Biochemist: A proline, the second of two in a row, sits where a loop runs into a helix on our target, a phage tail assembly protein from Methylobacterium. The binder is a nanobody, numbered sequentially rather than by an antibody scheme.

The target sequence is: MADETPKPAGTVTVSLSQAIPANGQEVSELTFRKPTAMDIIEVGGNPVRIDMNHSDPASTIDFDGRRMSAMMSRLAAVPPSAIARMDTNDWAACAWKLSDFFLPVQRTA

The starting nanobody is: QVQLQESGGGLVQAGGSLRLSCAASGSISSDAYMGWYRQAPGKQREFVAISNGGATNLAGSVKGRFTISRDNAKNTVYLQMNSLEPEDTAVYYCNVDYDFDEYWGQGTQVTVSA

This is the structural model for those sequences.
């Protein structure tokens, strides 16, 4: 109905197994807007690190915990302290979902 | 290190207005979360209002009566409190959430008499 706001294209929503207090409410899901390069600049660098020299694909992705947490705070519009209170499995789920925004696009050339 | 200086509390009659100020000393960015919580006697501290560099949120109990604003050049957040009721009586605490550190003011007393 009229009170439901459509989510912008490119947003990502992650359900939390444990609710967190954010902005005066108990929050059981986080919705992340699509980032821009300014968000990368503002958190101090890419929150996802890819080591293209690794032979083990599972070890080629590393998250900068501080940058990724700051990115979550920026993209979900919640205070950093709310992100810091997340269950670690919920944090990991958010980090993996967001990683798609920061991975290089495969080139045809 | 961030230090917070609150001001603007006091005694006011119901229906009156007060403006609280909280100035942060030290270096914080414009995207820090700055806000207000309050604690009435015998109750838990509760959220009142918060602002970041682009958005604000207010507790449902104060929407329409309170307004939060910021002066980023002065690292100062304001709480304009209108149509005050005795239920708004509390110690009001400034909160700054920046770079995964939380800072709290000493609190300023707001007393609303009937």
């Amino acid at each position: 109905m009229a009170d439901e706001t459509p989510k912008p294209a490119g947003t990502v929503t992650v359900s939390l197994s444990q609710a967190i207090p954010a902005n005066g409410q108990e929050v059981s899901e986080l919705t992340f807007r699509k980032p821009t390069a300014m968000d990368i600049i503002e958190v101090g660098g890419n929150p996802v690190r890819i080591d293209m020299n690794h032979s083990d694909p599972a070890s080629t992705i590393d998250f900068d915990g501080r940058r990724m947490s700051a990115m979550m705070s920026r993209l979900a519009a919640v205070p950093p302290s709310a992100i810091a209170r997340m269950d670690t499995n919920d944090w990991a789920a958010c980090a993996w979902k967001l990683s798609d925004f920061f991975l290089p696009v495969q080139r045809t050339a | 290190q961030v230090q917070l200086q609150e001001s603007g509390g006091g005694l006011v009659q119901a229906g009156g207005s007060l403006r609280l100020s909280c100035a942060a000393s030290g270096s914080i960015s414009s995207d820090a979360y700055m806000g207000w919580y309050r604690q009435a006697p015998g109750k838990q501290r509760e959220f009142v209002a918060i602002s970041n560099g682009g958005a604000t949120n207010l507790a449902g109990s104060v929407k329409g009566r309170f307004t939060i604003s910021r002066d980023n050049a002065k690292n100062t957040v304001y709480l304009q409190m209108n149509s005050l009721e005795p239920e708004d009586t509390a110690v009001y605490y400034c909160n700054v959430d920046y770079d995964f550190d939380e800072y709290w003011g000493q609190g300023t007393q707001v007393t609303v008499s009937a």

How does it sit on the target?

Structural biologist: Every structure and outcome here is computed, so effects on binding are informed guesses rather than measurements. That proline is the target's Pro80, and the binder's Tyr33 and Phe100 both rest against it. Framework Phe47 lies against the target's Asn23 and Gly24, while acidic binder residues reach the target's Arg66, Arg74 and Arg85. Each round is compared with the parent, the best design so far.

Biochemist: We begin with N57F in CDR2, where the binder's Asn57 hydrogen-bonds to the backbone of the target's Asn23. How would it change the interaction?

Structural biologist: It is predicted to strengthen it, and this variant becomes the parent. Phe57 gives up the hydrogen bond and packs against Asn23. Covering that loop with a ring is probably worth more than an exposed bond that water can replace.

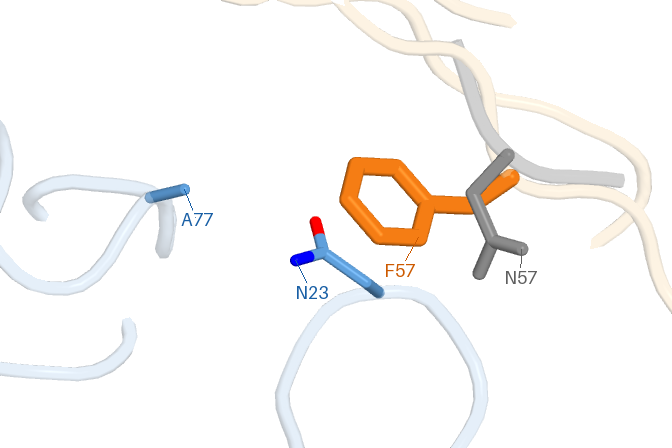
N57F beside the target's Asn23 and Ala77, with the old side chain gray, the new one orange and target residues blue. Here and below, any dashes link polar atoms that lie close in one sampled model; a bond that most other predictions lack is treated as absent in the text.

Biochemist: Next are Y33N in CDR1 and F100I in CDR3. Tyr33 covers the target's Ala77 through Pro80 and hydrogen-bonds to the Ala77 and Val78 backbone. Phe100 lies against the target's Arg66, Ser69, Ala70 and Pro80. What's the verdict?

Structural biologist: Strongly unfavourable, with much weaker predicted binding, so the parent stays. The model cannot place this variant reliably. Removing both rings probably strips away the nonpolar core of the interface, though their shares can't be separated.

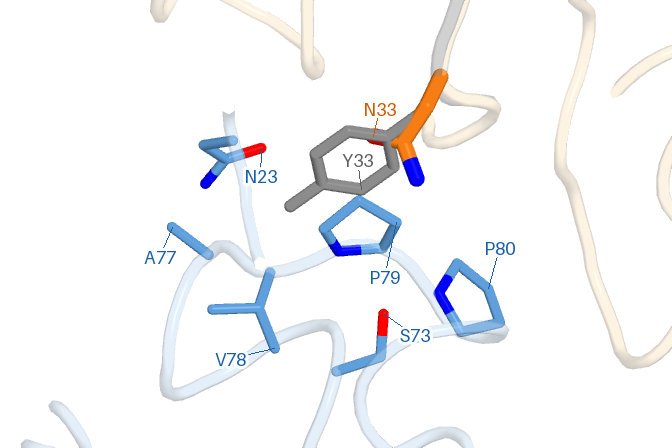
Y33N, with the variant overlaid on the parent's pose, near the target's Ala77 through Pro80.

Biochemist: Now Y33G, at that same tyrosine, comes with D99N. In CDR3, Asp99 makes a salt bridge and a backbone hydrogen bond with the target's Arg66. Would this variant bind better or worse?

Structural biologist: Worse in the prediction, and we keep the parent. Gly33 has no lasting contact, and Asn99 hydrogen-bonds to Arg66 without the charge pairing. The binder's Asn52 picks up the target's Ala77 backbone and Pro79, apparently too little compensation. Either substitution could be responsible.

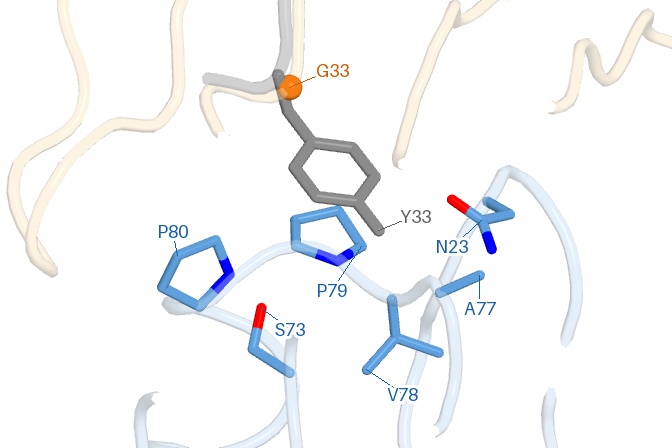
Y33G near the target's Ser73 and Ala77 through Pro80.

Biochemist: Take F100V alone, replacing the ring between the target's Arg66 and Pro80. Does it gain or lose affinity?

Structural biologist: It loses predicted affinity and is set aside. Val100 only grazes Arg66 and Pro80, and no longer reaches Ser69 or Ala70. Valine is hydrophobic too, but seems too short to span this patch.

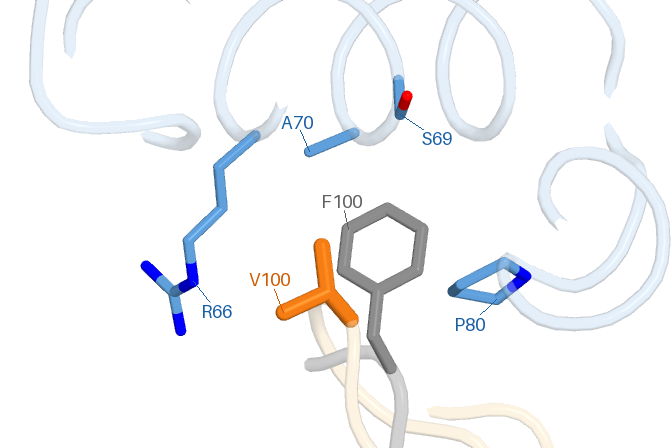
F100V with the target's Arg66, Ser69, Ala70 and Pro80.

Biochemist: How would D97E with E102T, both in CDR3, change things? Asp97 touches the target's Pro79 and Ser81, hydrogen-bonding to the serine's side chain and backbone. Glu102 also rests on Ser81.

Structural biologist: They are expected to weaken binding, so neither is kept. Glu97 retains the hydrogen bonds but loses the packing, Thr102 makes no stable contact, and the binder's Phe100 comes away from Arg66. Side-chain length may matter to how CDR3 settles, but the two effects are entangled.

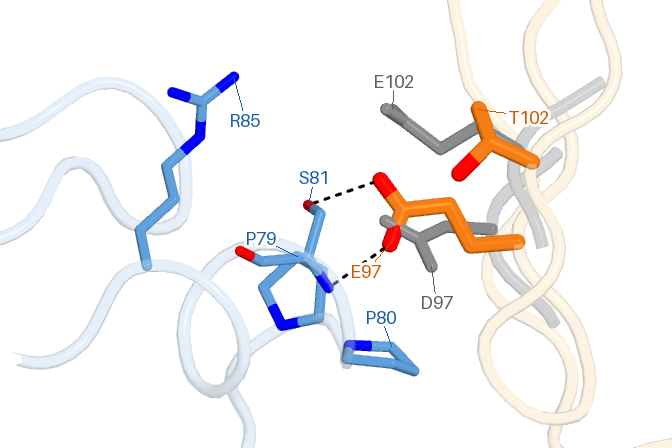
D97E and E102T around the target's Pro79, Pro80, Ser81 and Arg85.

Biochemist: What's the verdict on Y33W with E102Q? Tyr33 still lies along the target's Ala77 through Pro80 with its backbone hydrogen bonds, and Glu102 against Ser81.

Structural biologist: Favourable: predicted binding improves, and both pass into the new parent. Trp33 covers the same stretch without those hydrogen bonds, and Gln102 stays on Ser81. A broader ring plausibly suits the nonpolar, proline-rich surface, although removing the glutamate's charge could also contribute.

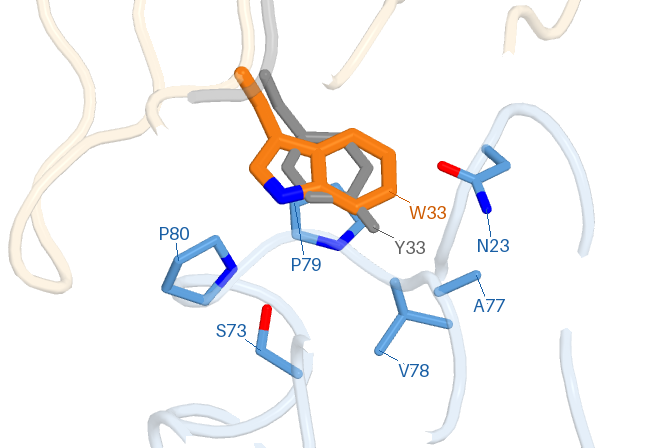
Y33W beside the target's Ala77 through Pro80.

Biochemist: Then I50E in CDR2, together with D99N. Ile50 just brushes the target's Asn23 and Pro79, and Asp99 pairs with Arg66. Better or worse than the parent?

Structural biologist: Worse, by the model, so the parent stands. Glu50 makes the same faint contacts, and Asn99 trades the salt bridge for a hydrogen bond. The cost could be that lost pairing, an unpartnered charge near a proline, or both.

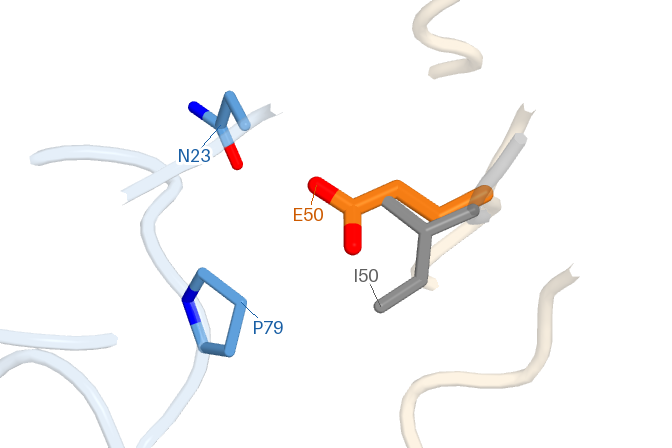
I50E with the target's Asn23 and Pro79.

Biochemist: Consider G54E in CDR2 and D101K in CDR3. Neither original residue has a consistent contact with the target. Is affinity gained or lost?

Structural biologist: The prediction is a gain, and this becomes the parent. Glu54 and Lys101 make no consistent contact either, so the contacts don't explain it. Loop shape or longer-range electrostatics might, and neither substitution can claim the credit.

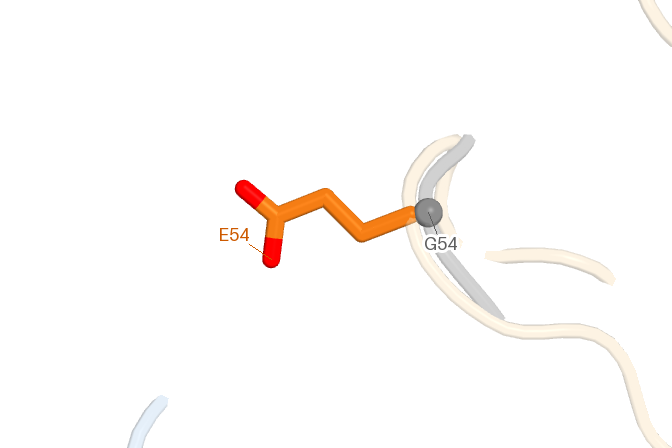
G54E, with no target residue close enough to draw.

Biochemist: How would L58Y affect the interaction? Leu58, in CDR2, has no regular contact with the target.

Structural biologist: It likely wouldn't change it, and the parent is retained. Tyr58 also stays clear, so its ring presumably has nothing to cover.

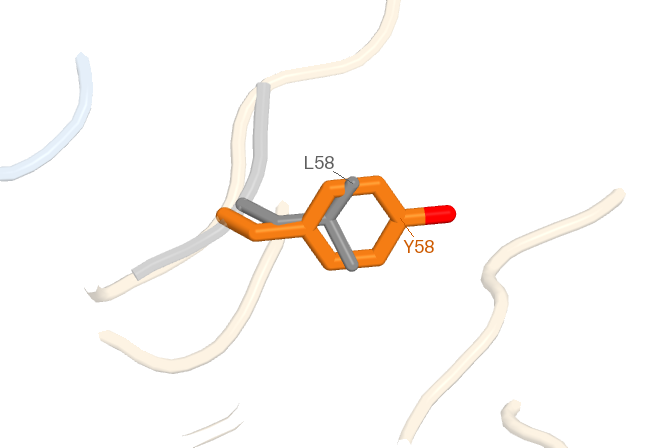
L58Y, with no target residue within drawing range.

Biochemist: And the verdict on L58Y combined with G53T, at another CDR2 position that doesn't engage the target?

Structural biologist: Neutral. Predicted binding is about the same, and neither is adopted. Thr53 and Tyr58 remain off the target. Salt bridges appear elsewhere, from the binder's Asp31 to the target's Arg74 and the binder's Glu54 to the target's Arg33, but exposed ion pairs often add little.

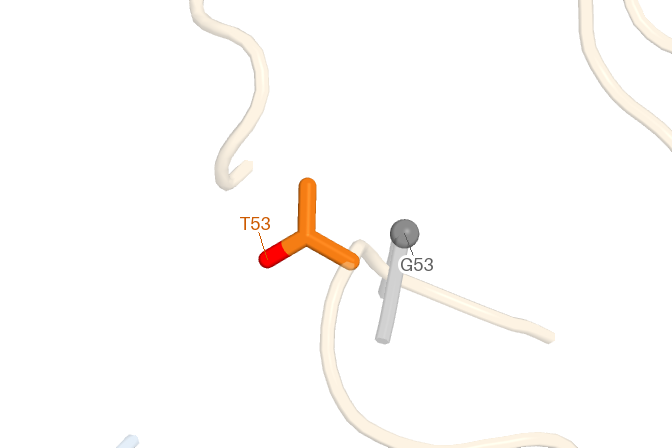
G53T, with no target residue near enough to show.

Biochemist: Would F100W bind better or worse? In this parent, Phe100 contacts the target's Ala84 as well as Arg66, Ser69, Ala70 and Pro80.

Structural biologist: It is modelled as worse, so Phe100 stays. Trp100 keeps those contacts except Ala84. Since valine also falls short, I infer that this patch rewards a particular shape more than bulk.

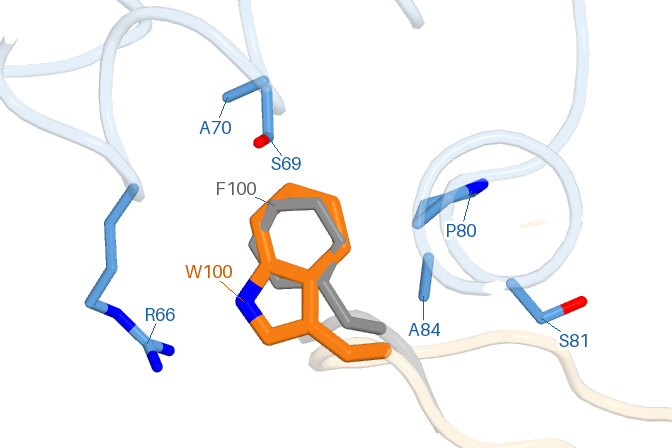
F100W among the target's Arg66, Ser69, Ala70, Pro80, Ser81 and Ala84.

Biochemist: What about F100L, at that same ring, with Q102M, where the glutamine rests on the target's Ser81? Does affinity rise or fall?

Structural biologist: Computed affinity falls, and the parent remains. Met102 still meets Ser81, while Leu100 holds Arg66 and Pro80 but loses Ser69, Ala70 and Ala84. That smaller footprint echoes valine's and is the likelier cause, though methionine may play a part.

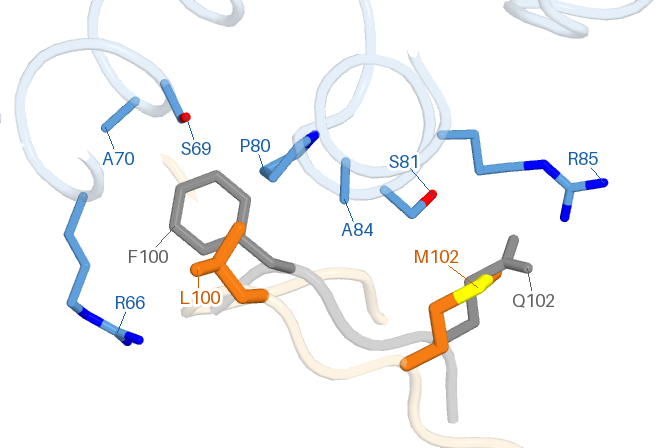
F100L and Q102M near the target's Arg66, Ser69, Ala70, Pro80, Ser81 and Ala84.

Biochemist: How would S29N in CDR1 and T56A in CDR2 alter the interaction? Neither Ser29 nor Thr56 is in steady touch with the target.

Structural biologist: They probably wouldn't, according to the model, and we stay with the parent. Asn29 and Ala56 likewise seem to lie outside the interface.

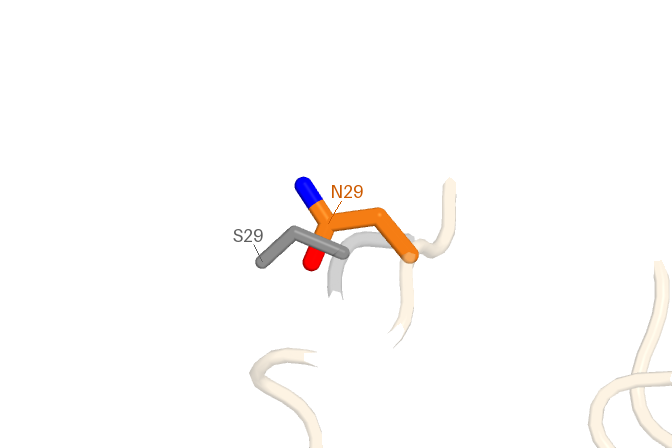
S29N, with no target residue close enough to include.

Biochemist: What's the verdict on S29N by itself, at that same non-contacting serine?

Structural biologist: Neutral, with predicted binding essentially unchanged, so it isn't carried forward. Asn29 again finds no partner, which suggests the previous pair wasn't hiding two opposing effects.

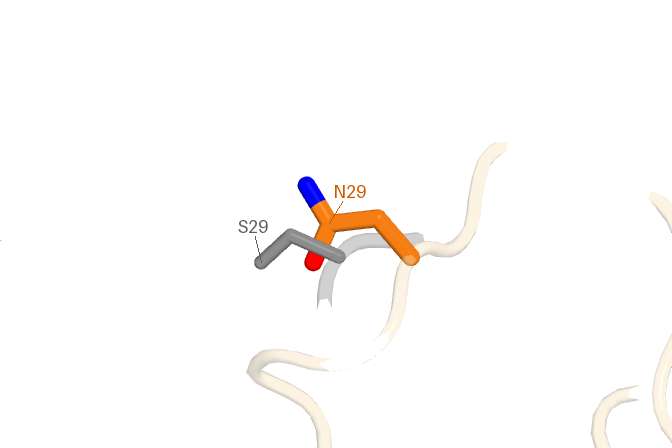
S29N alone, with no target residue in range.

Biochemist: Now W33K with F100Y. Trp33 covers the target's Ala77 through Pro80, and Phe100 spans the helical patch from Arg66 to Ala84. Better or worse?

Structural biologist: Far worse in the prediction, and the parent is kept. No trustworthy bound arrangement emerges. Lysine puts a flexible, charged chain where a ring lay on nonpolar residues, and tyrosine's hydroxyl may crowd the helices. Either or both could be at fault.

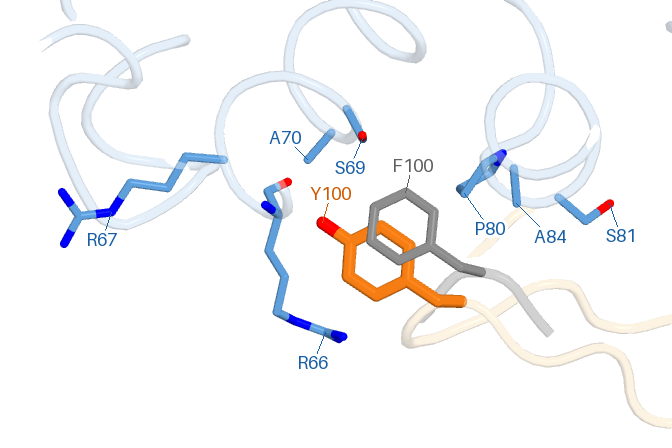
F100Y, with the variant overlaid on the parent's pose, near the target's Arg66, Ser69, Ala70, Pro80 and Ala84.

Biochemist: Does I28L gain or lose affinity? Ile28, in CDR1, makes no persistent target contact.

Structural biologist: Neither; predicted affinity is about the same, and the parent stays. Leu28 is a similar hydrophobic residue and also keeps off the target.

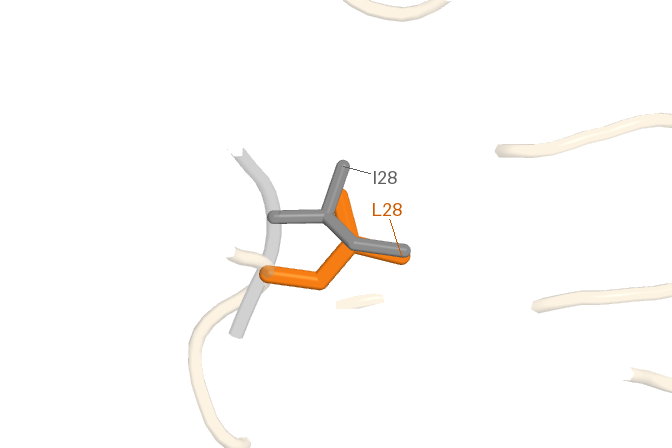
I28L, with no target residue near enough to draw.

Biochemist: Which design comes out best overall?

Structural biologist: The one carrying N57F, Y33W, E102Q, G54E and D101K. It is predicted to bind far better than the start, with a confidently modelled interface.

Its sequence is: QVQLQESGGGLVQAGGSLRLSCAASGSISSDAWMGWYRQAPGKQREFVAISNGEATFLAGSVKGRFTISRDNAKNTVYLQMNSLEPEDTAVYYCNVDYDFKQYWGQGTQVTVSA

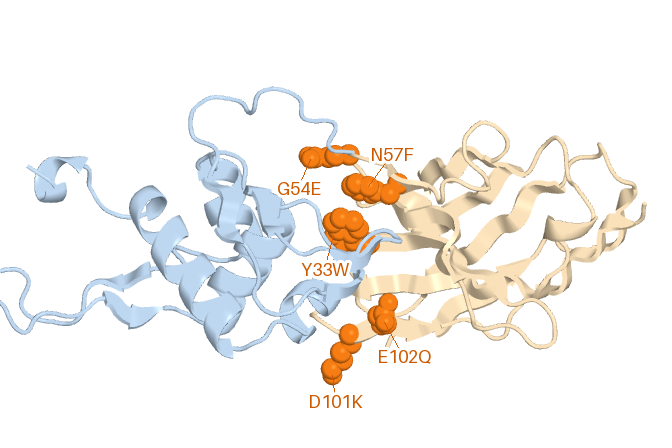
The final complex, with the target pale blue, the binder pale orange and side chains that differ from the start as orange spheres.

Biochemist: So what does this target want from a binder?

Structural biologist: The predictions favor aromatic rings on either side of its Pro80. Binder position 33 suits a broad ring, tryptophan in the best design, over the target's Ala77 through Pro80. Position 100 prefers phenylalanine against the target's helices, with both valine and tryptophan faring worse. The binder's Phe47 and Phe57 cover the target's Asn23 loop.

Around that core, the favored design has Asp97 hydrogen-bonding to the target's Ser81, Gln102 resting on that serine, and Asp99 pairing with the target's Arg66, though none of these is tested alone. Glu54 and Lys101 help as a pair for reasons that remain unclear.

The predictions argue against replacing both central rings, and more tentatively against small or charged residues at 33, a charge at 50, or neutralizing Asp99. The substitutions tried at binder positions 28, 29, 53, 56 and 58 offer little either way.